Researcher: A histidine on a helix marks this site on bacterial E2/UBC family protein E, and the binder is a nanobody.

Target: MEIIDKQFAALQQHFPLARRTPMSNGAVLVEIPEFDLPEGWSIAKGTVIFLLPPGYPSAQPDCFWLEPGPVRLVDGGAPTASNDANPVPGGEPRGTWFSWHLQSWNPNRDNMLTYVNVIAQRLNPAR

Starting nanobody: QVQLQESGGGLVQPGGSLRLSCAASGRSFSNNAIGWFRQAPGKGREFVASISASGGSTDYTDSVKGRFTISRDNAKNTMYLQMNNLKPEDTATYYCARSFFRLPITDVEFYYHWGQGTQVTVSS

A model of the two together, with the target as the first chain:
């Protein structure tokens, strides 16, 4: 918990509206409202949502959601490796879910900013 | 389509000065840290300077500290790099770029929109 507190404080320096919610399974839900999207998406801004798994940072984050859904490409197509029905654990779908996986994760070096950058790289370009 | 456009490059003698500008068309970059990178022929892009979204925080690579000054004017959607006491090793194509983040970041991977570059040549 202390490391999550420090990393979340660093995240809030970049995204002042970010919030976190502890979940009953030991995960922590992180939300970043007002996240600017690159061109090519059906929305200009959204809320980025991801989970810190139980055991974070030893366990790495995986996948993310983007609200409001359904998030589409500007031509109306569905984004690659996404769907609108995948729920947050113990809850309901939070917009469009993206299947996006880290290639590497070093828990002694990588942090929440590292993972937000991974999400940002998925979103640019729109696909 | 958002574009960043650099200007102000050129040929200058050692010890001279140049001022680079980076103007954004379309979407404002007032919420983003913006940086300058440079690339010499046959080399990768290296970090030069970055400035926070507010302009209140800056970072510089060691070789330019005291010679280069980054600034921004968010009302004009423009960033500047003042380069003084230029040396032959400063010769490179200079790129501006913006990140998703509000504070200075040195790693090139954290920048997603790039300008087309402006050439700076320091030669006697």

How do they meet?

Modeller: Every structure and effect here is a computed prediction, untested by experiment. Numbering is sequential along each chain, not an antibody scheme. In the binder's CDR3 loop, Phe101, Arg102, Leu103 and Ile105 gather around that histidine, His14. Binder Phe100 rests on target Phe35 and Ala120, while binder Glu109, Phe110 and Tyr112 follow target Asn117, Gln121 and Asn124.

Researcher: Should R27K/F101L/R102N bind worse than the starting design?

Modeller: Yes, far worse, as predicted. Binder Arg27 hydrogen-bonds to the target's Leu37 backbone, Phe101 nestles among target His14, Phe15, Leu113 and Val116, and Arg102 lies against target His14 and Pro16. The candidate cannot be placed reliably, and no single swap can be blamed.

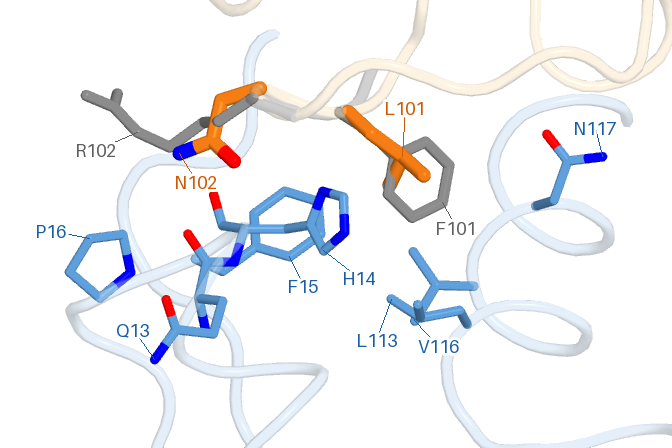
F101L/R102N overlaid on the earlier pose near target His14 and Phe15, with old side chains gray, new ones orange and target residues blue. Here and below, any dashes link polar atoms that lie close in one sampled model; some don't hold up in repeat predictions, and the text doesn't count them.

Researcher: Describe the consequence of R102Y/Y112K.

Modeller: Decline, predicted to be large. Besides Arg102, this replaces binder Tyr112, which leans on target Asn124 and bonds to it through the backbone. Both original side chains may fit better, but the new contacts are uncertain.

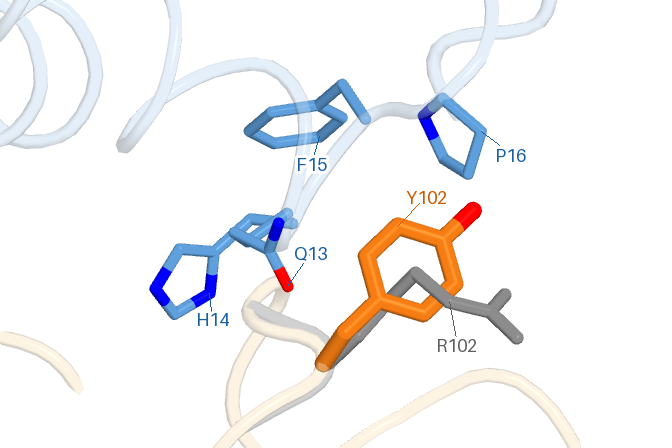
R102Y overlaid on the earlier pose beside target His14 and Pro16.

Researcher: Is N31F/R102G bad news for binding?

Modeller: Yes, modelled binding suffers badly. Asn31, in the binder's CDR1, only grazes target Asp36. No dependable pose emerges, but glycine leaves no side chain to cover target His14 and Pro16, and it may loosen the loop.

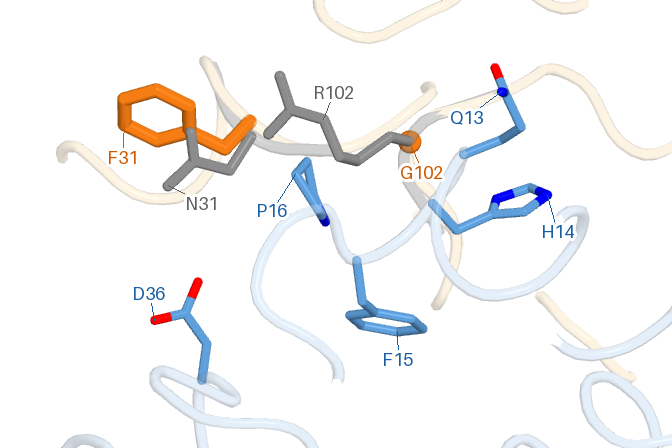
N31F/R102G overlaid on the earlier pose near target His14, Pro16 and Asp36.

Researcher: Does N31E/F100Y damage binding?

Modeller: It does; predicted binding falls. Glutamate could repel target Asp36, and tyrosine brings a hydroxyl toward the target's nonpolar Phe35 and Ala120. Both are inferences, since the candidate's placement is unclear.

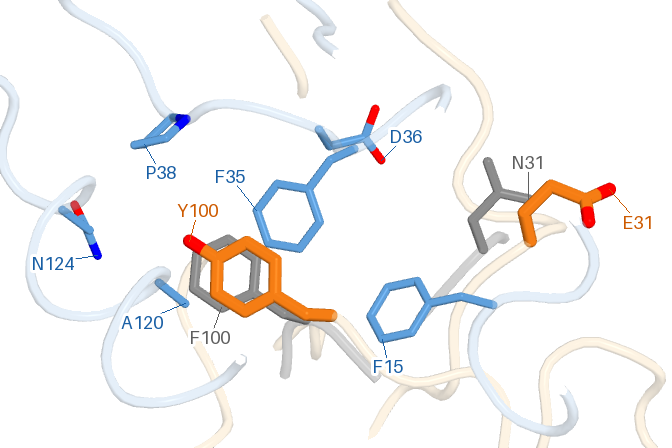
N31E/F100Y with target Phe35, Asp36 and Ala120.

Researcher: True or false: Y112I favors binding.

Modeller: False; computed binding is about the same. Isoleucine touches target Gln121 instead of Asn124. Binder Phe100 picks up Asn124 and Phe110 reaches target Thr114, while binder Val2 loses its backbone hydrogen bond to target Glu39. These changes may cancel, and the starting design remains the current lead.

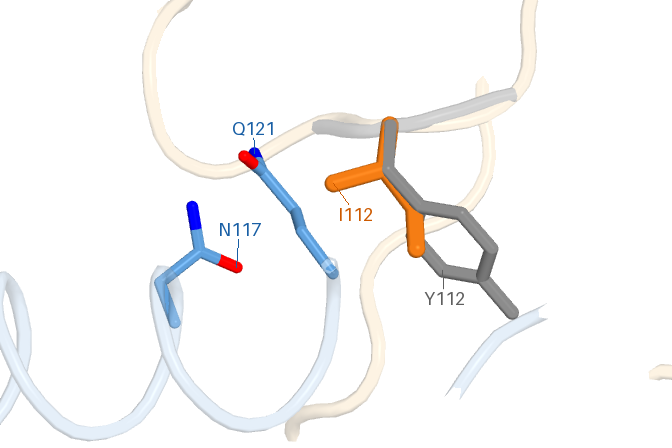
Y112I near target Asn117 and Gln121, with the old binder overlaid on the new pose.

Researcher: After F101A/R102F/E109M, does the binder attach better?

Modeller: No, it is expected to attach far less well. Alanine removes the ring that fills the patch around target Phe15 and Val116, a plausible cost. But Arg102 also goes, as does binder Glu109, whose backbone bonds to target Asn117 and Gln121, and no trustworthy pose shows what replaces them.

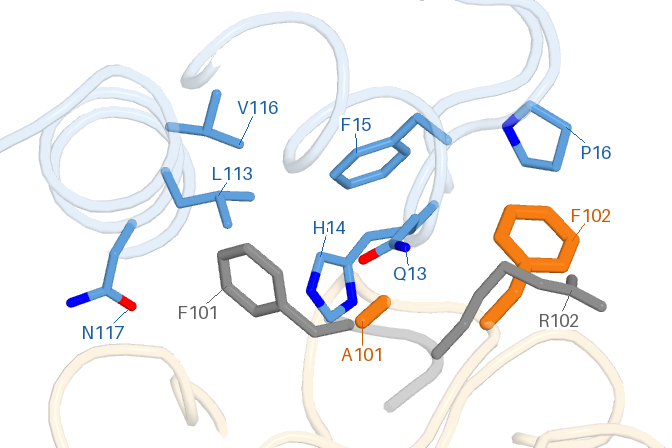
F101A/R102F with target His14, Phe15, Pro16 and Val116.

Researcher: Should F110L bind worse than the current lead?

Modeller: No, it is predicted to bind better, and it becomes the current lead. Leucine rests on target Asn117, as phenylalanine does. Binder Phe100 gains target Pro38 and Asn124, and binder Tyr111 adds a backbone bond to Asn124. Meanwhile Ile105 leaves target His14, and Glu109 loses its backbone bonds to target Asn117 and Gln121. The smaller side chain may let the loop resettle.

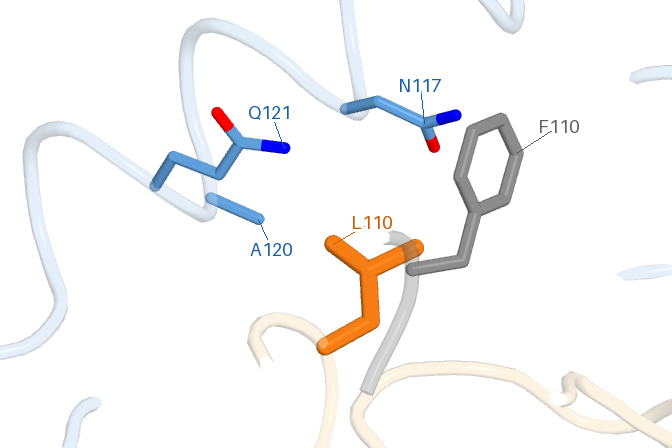
F110L with target Asn117, Ala120 and Gln121.

Researcher: What is the word for F100L?

Modeller: Decline, a steep one in the prediction. In the current lead, Phe100 spans target Phe35, Pro38, Ala120 and Asn124. Leucine is also hydrophobic, so its shape may be the trouble, though its position is unresolved.

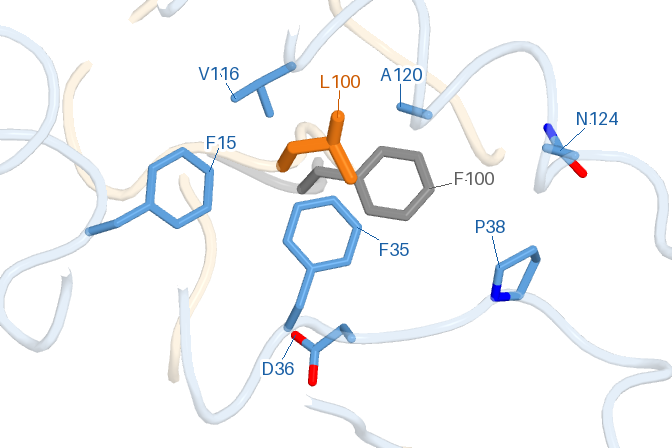
F100L with target Phe35, Pro38, Ala120 and Asn124.

Researcher: Is S28G/R102M/Y112H bad news?

Modeller: Yes, predicted binding drops sharply, with no settled pose. Binder Ser28 has no steady contact, but Arg102 covers target His14 and Pro16, and Tyr112 now hydrogen-bonds to target Asp36 and touches Pro38. Methionine lacks arginine's charged tip, and histidine has less reach than tyrosine; either could matter.

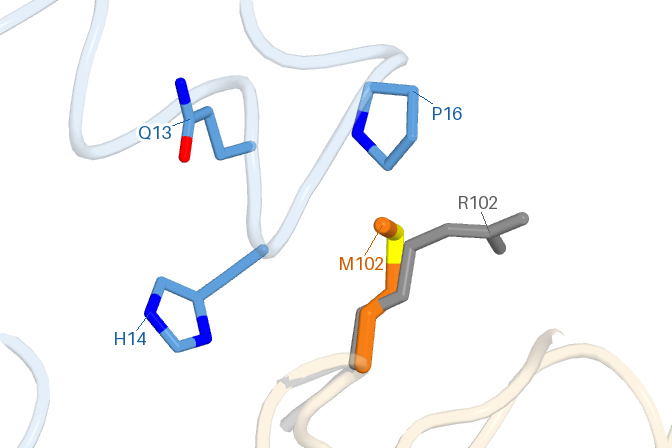
R102M overlaid on the earlier pose beside target Gln13, His14 and Pro16.

Researcher: Assess whether F100Y/F101Y/Y112K damages binding.

Modeller: It does; modelled binding suffers greatly. Both binder rings gain hydroxyls near largely nonpolar surfaces, around target Phe35 and Phe15, and lysine replaces the tyrosine bonded to target Asp36. Burying polar groups may be costly, but the arrangement is too uncertain to tell.

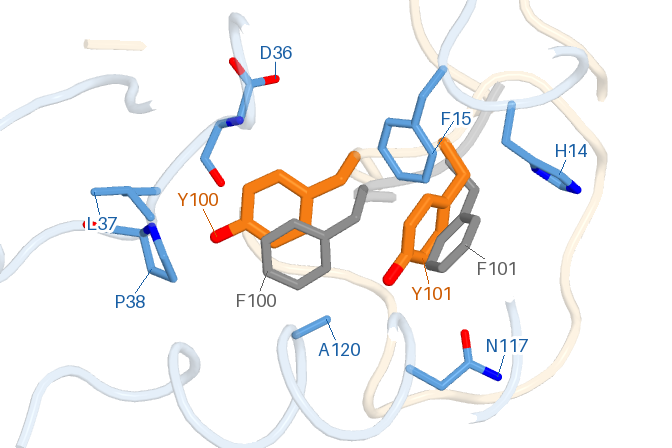
F100Y/F101Y overlaid on the earlier pose near target His14, Phe15 and Ala120.

Researcher: True or false: E109S/L110S favors binding over the current lead.

Modeller: True, by prediction, and both swaps carry forward. Glu109 touches target Gln121 and bonds through its backbone to Asn124; Ser109 touches and hydrogen-bonds to Gln121. Ser110 turns leucine's contact with target Asn117 into a hydrogen bond. Binder Asp107 also bonds to Asn117, Ile105 regains target His14, and Phe100 reaches target Asp36. Small hydroxyl side chains plausibly suit the target's two amides.

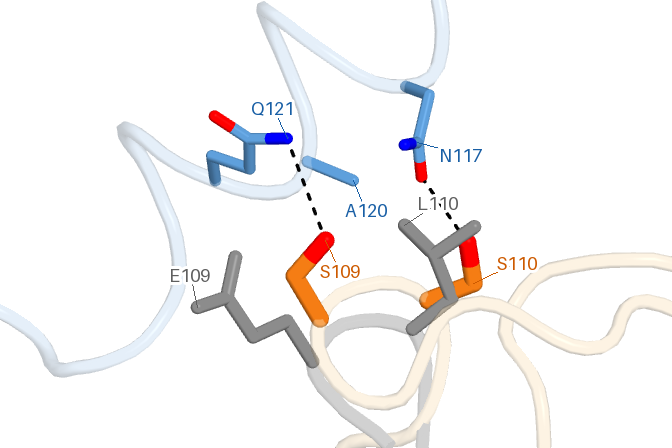
E109S/L110S with target Asn117, Ala120 and Gln121.

Researcher: After F100V/S110L/Y112I, does the binder attach better?

Modeller: Yes, it is computed to attach far better, making this the current lead. The pose shifts. Val100 keeps only target Phe35 and Ala120, Leu110 lies against target Leu113 and Asn117, and position 112 moves from the target's Asp36 loop to Ala120 and Asn124.

Hydrogen bonds from binder Asn32, Asp107 and Ser110 go, as does Ser109's to target Gln121. In exchange, Asn31 bonds to target Asp36, Arg102 bonds to the target's Gln13 backbone, and Arg27 meets target Pro38. Together, the aliphatic side chains may seat the loop better along the helix.

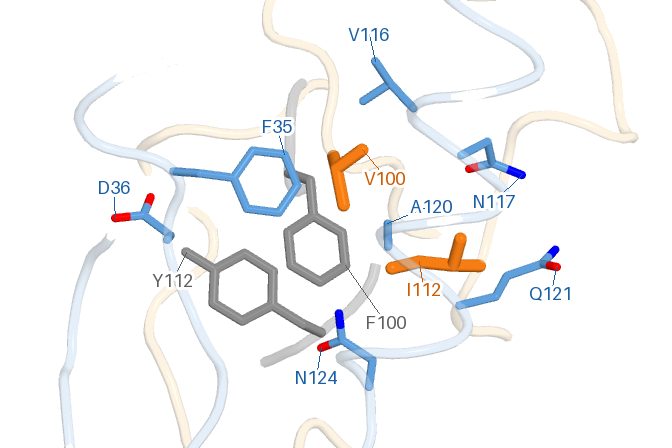
F100V/Y112I with target Phe35, Ala120 and Asn124.

Researcher: Should L110N bind worse than that design?

Modeller: Yes, far worse in the prediction, and without a reliable pose. Asparagine probably cannot replace leucine's nonpolar contact with target Leu113 and its fit against Asn117. Serine serves here in an earlier lead, so any need for leucine may depend on the shifted pose.

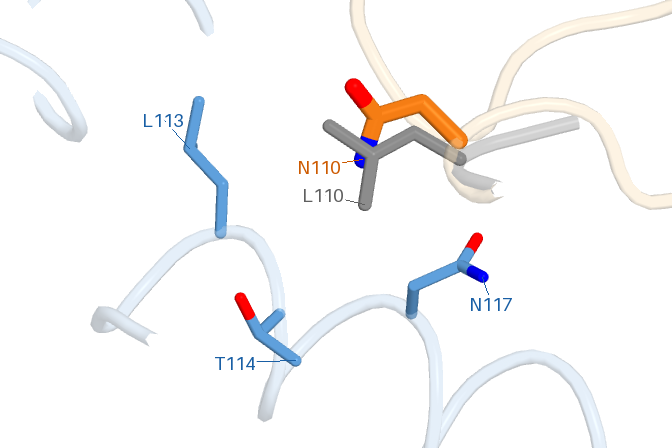
L110N overlaid on the earlier pose near target Leu113, Thr114 and Asn117.

Researcher: Sum up V100T/F101W.

Modeller: Decline, computed to be large. Thr100 loses valine's contact with target Ala120 and only brushes Phe15, Phe35 and Asp36. Trp101 leaves target Leu113 and spreads onto Phe35 and Ala120. The pose shifts, Arg27 loses its bond to target Leu37 and contact with Pro38, and Asn31 loses its bond to target Asp36. The larger ring may crowd out its now more polar neighbor.

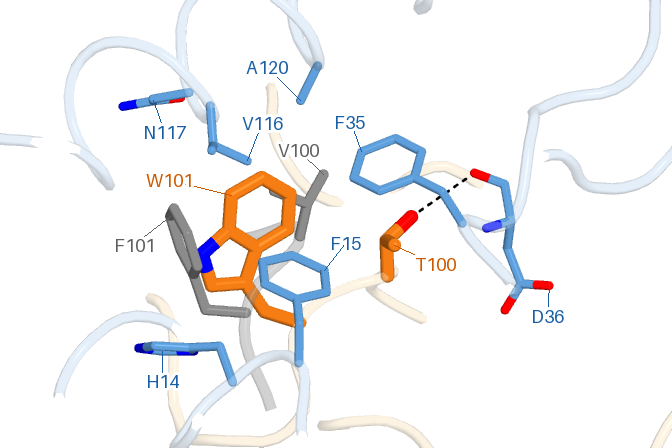
V100T/F101W with target Phe15, Phe35 and Ala120.

Researcher: Is N31A/L103T/S109R bad news?

Modeller: Yes, expected binding weakens. Ala31 touches target Asp36 but loses the hydrogen bond. Thr103 keeps the backbone bond to target His14 and adds another bond, but gives up leucine's packing against target Gln13 and His14. Binder Arg109 retains the backbone bond to target Asn117 and forms a salt bridge with target Asp110, yet sits against the target's own Arg109. Arg102's bond to target Gln13 and Ile112's contact with target Ala120 also disappear. Repulsion and lost contacts may outweigh the gains.

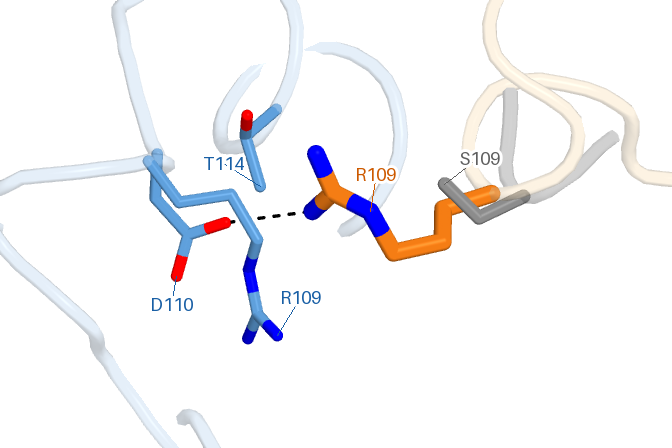
S109R with target Arg109, Asp110 and Thr114.

Researcher: Which design comes out best overall?

Modeller: The one carrying F100V/E109S/F110L/Y112I relative to the start. It is predicted to bind far better, with a confidently modelled interface.

Final nanobody: QVQLQESGGGLVQPGGSLRLSCAASGRSFSNNAIGWFRQAPGKGREFVASISASGGSTDYTDSVKGRFTISRDNAKNTMYLQMNNLKPEDTATYYCARSVFRLPITDVSLYIHWGQGTQVTVSS

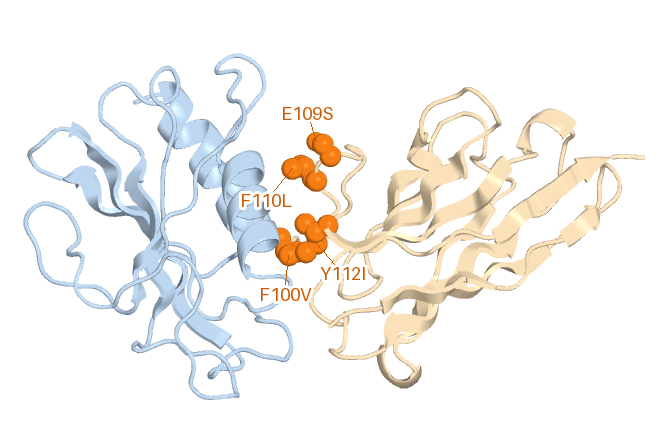
The final complex, with the target pale blue, the binder pale orange and the side chains changed by F100V/E109S/F110L/Y112I as orange spheres.

Researcher: What does this target want from a binder?

Modeller: The predictions favor a hydrophobic CDR3 face edged with hydrogen bonds. Binder Phe101 fills the patch at target Phe15, Leu113 and Val116, while Arg102 and Leu103 wrap target His14. Every candidate altering these three fares worse, though none changes one alone.

Aliphatic Val100, Leu110 and Ile112 are favored as a set, covering target Phe35, Leu113, Ala120 and Asn124. Around them, the predictions favor a small Ser109 by target Asn117, with binder Arg27 and Asn31 bonding to the target's Asp36 loop.

They disfavor leucine at binder position 100 in the earlier pose and asparagine at 110 in the final one. On the weaker evidence of combined swaps, they also argue against hydroxyls at 100, shrinking or enlarging Phe101, replacing Arg102, and placing a positive charge beside target Arg109.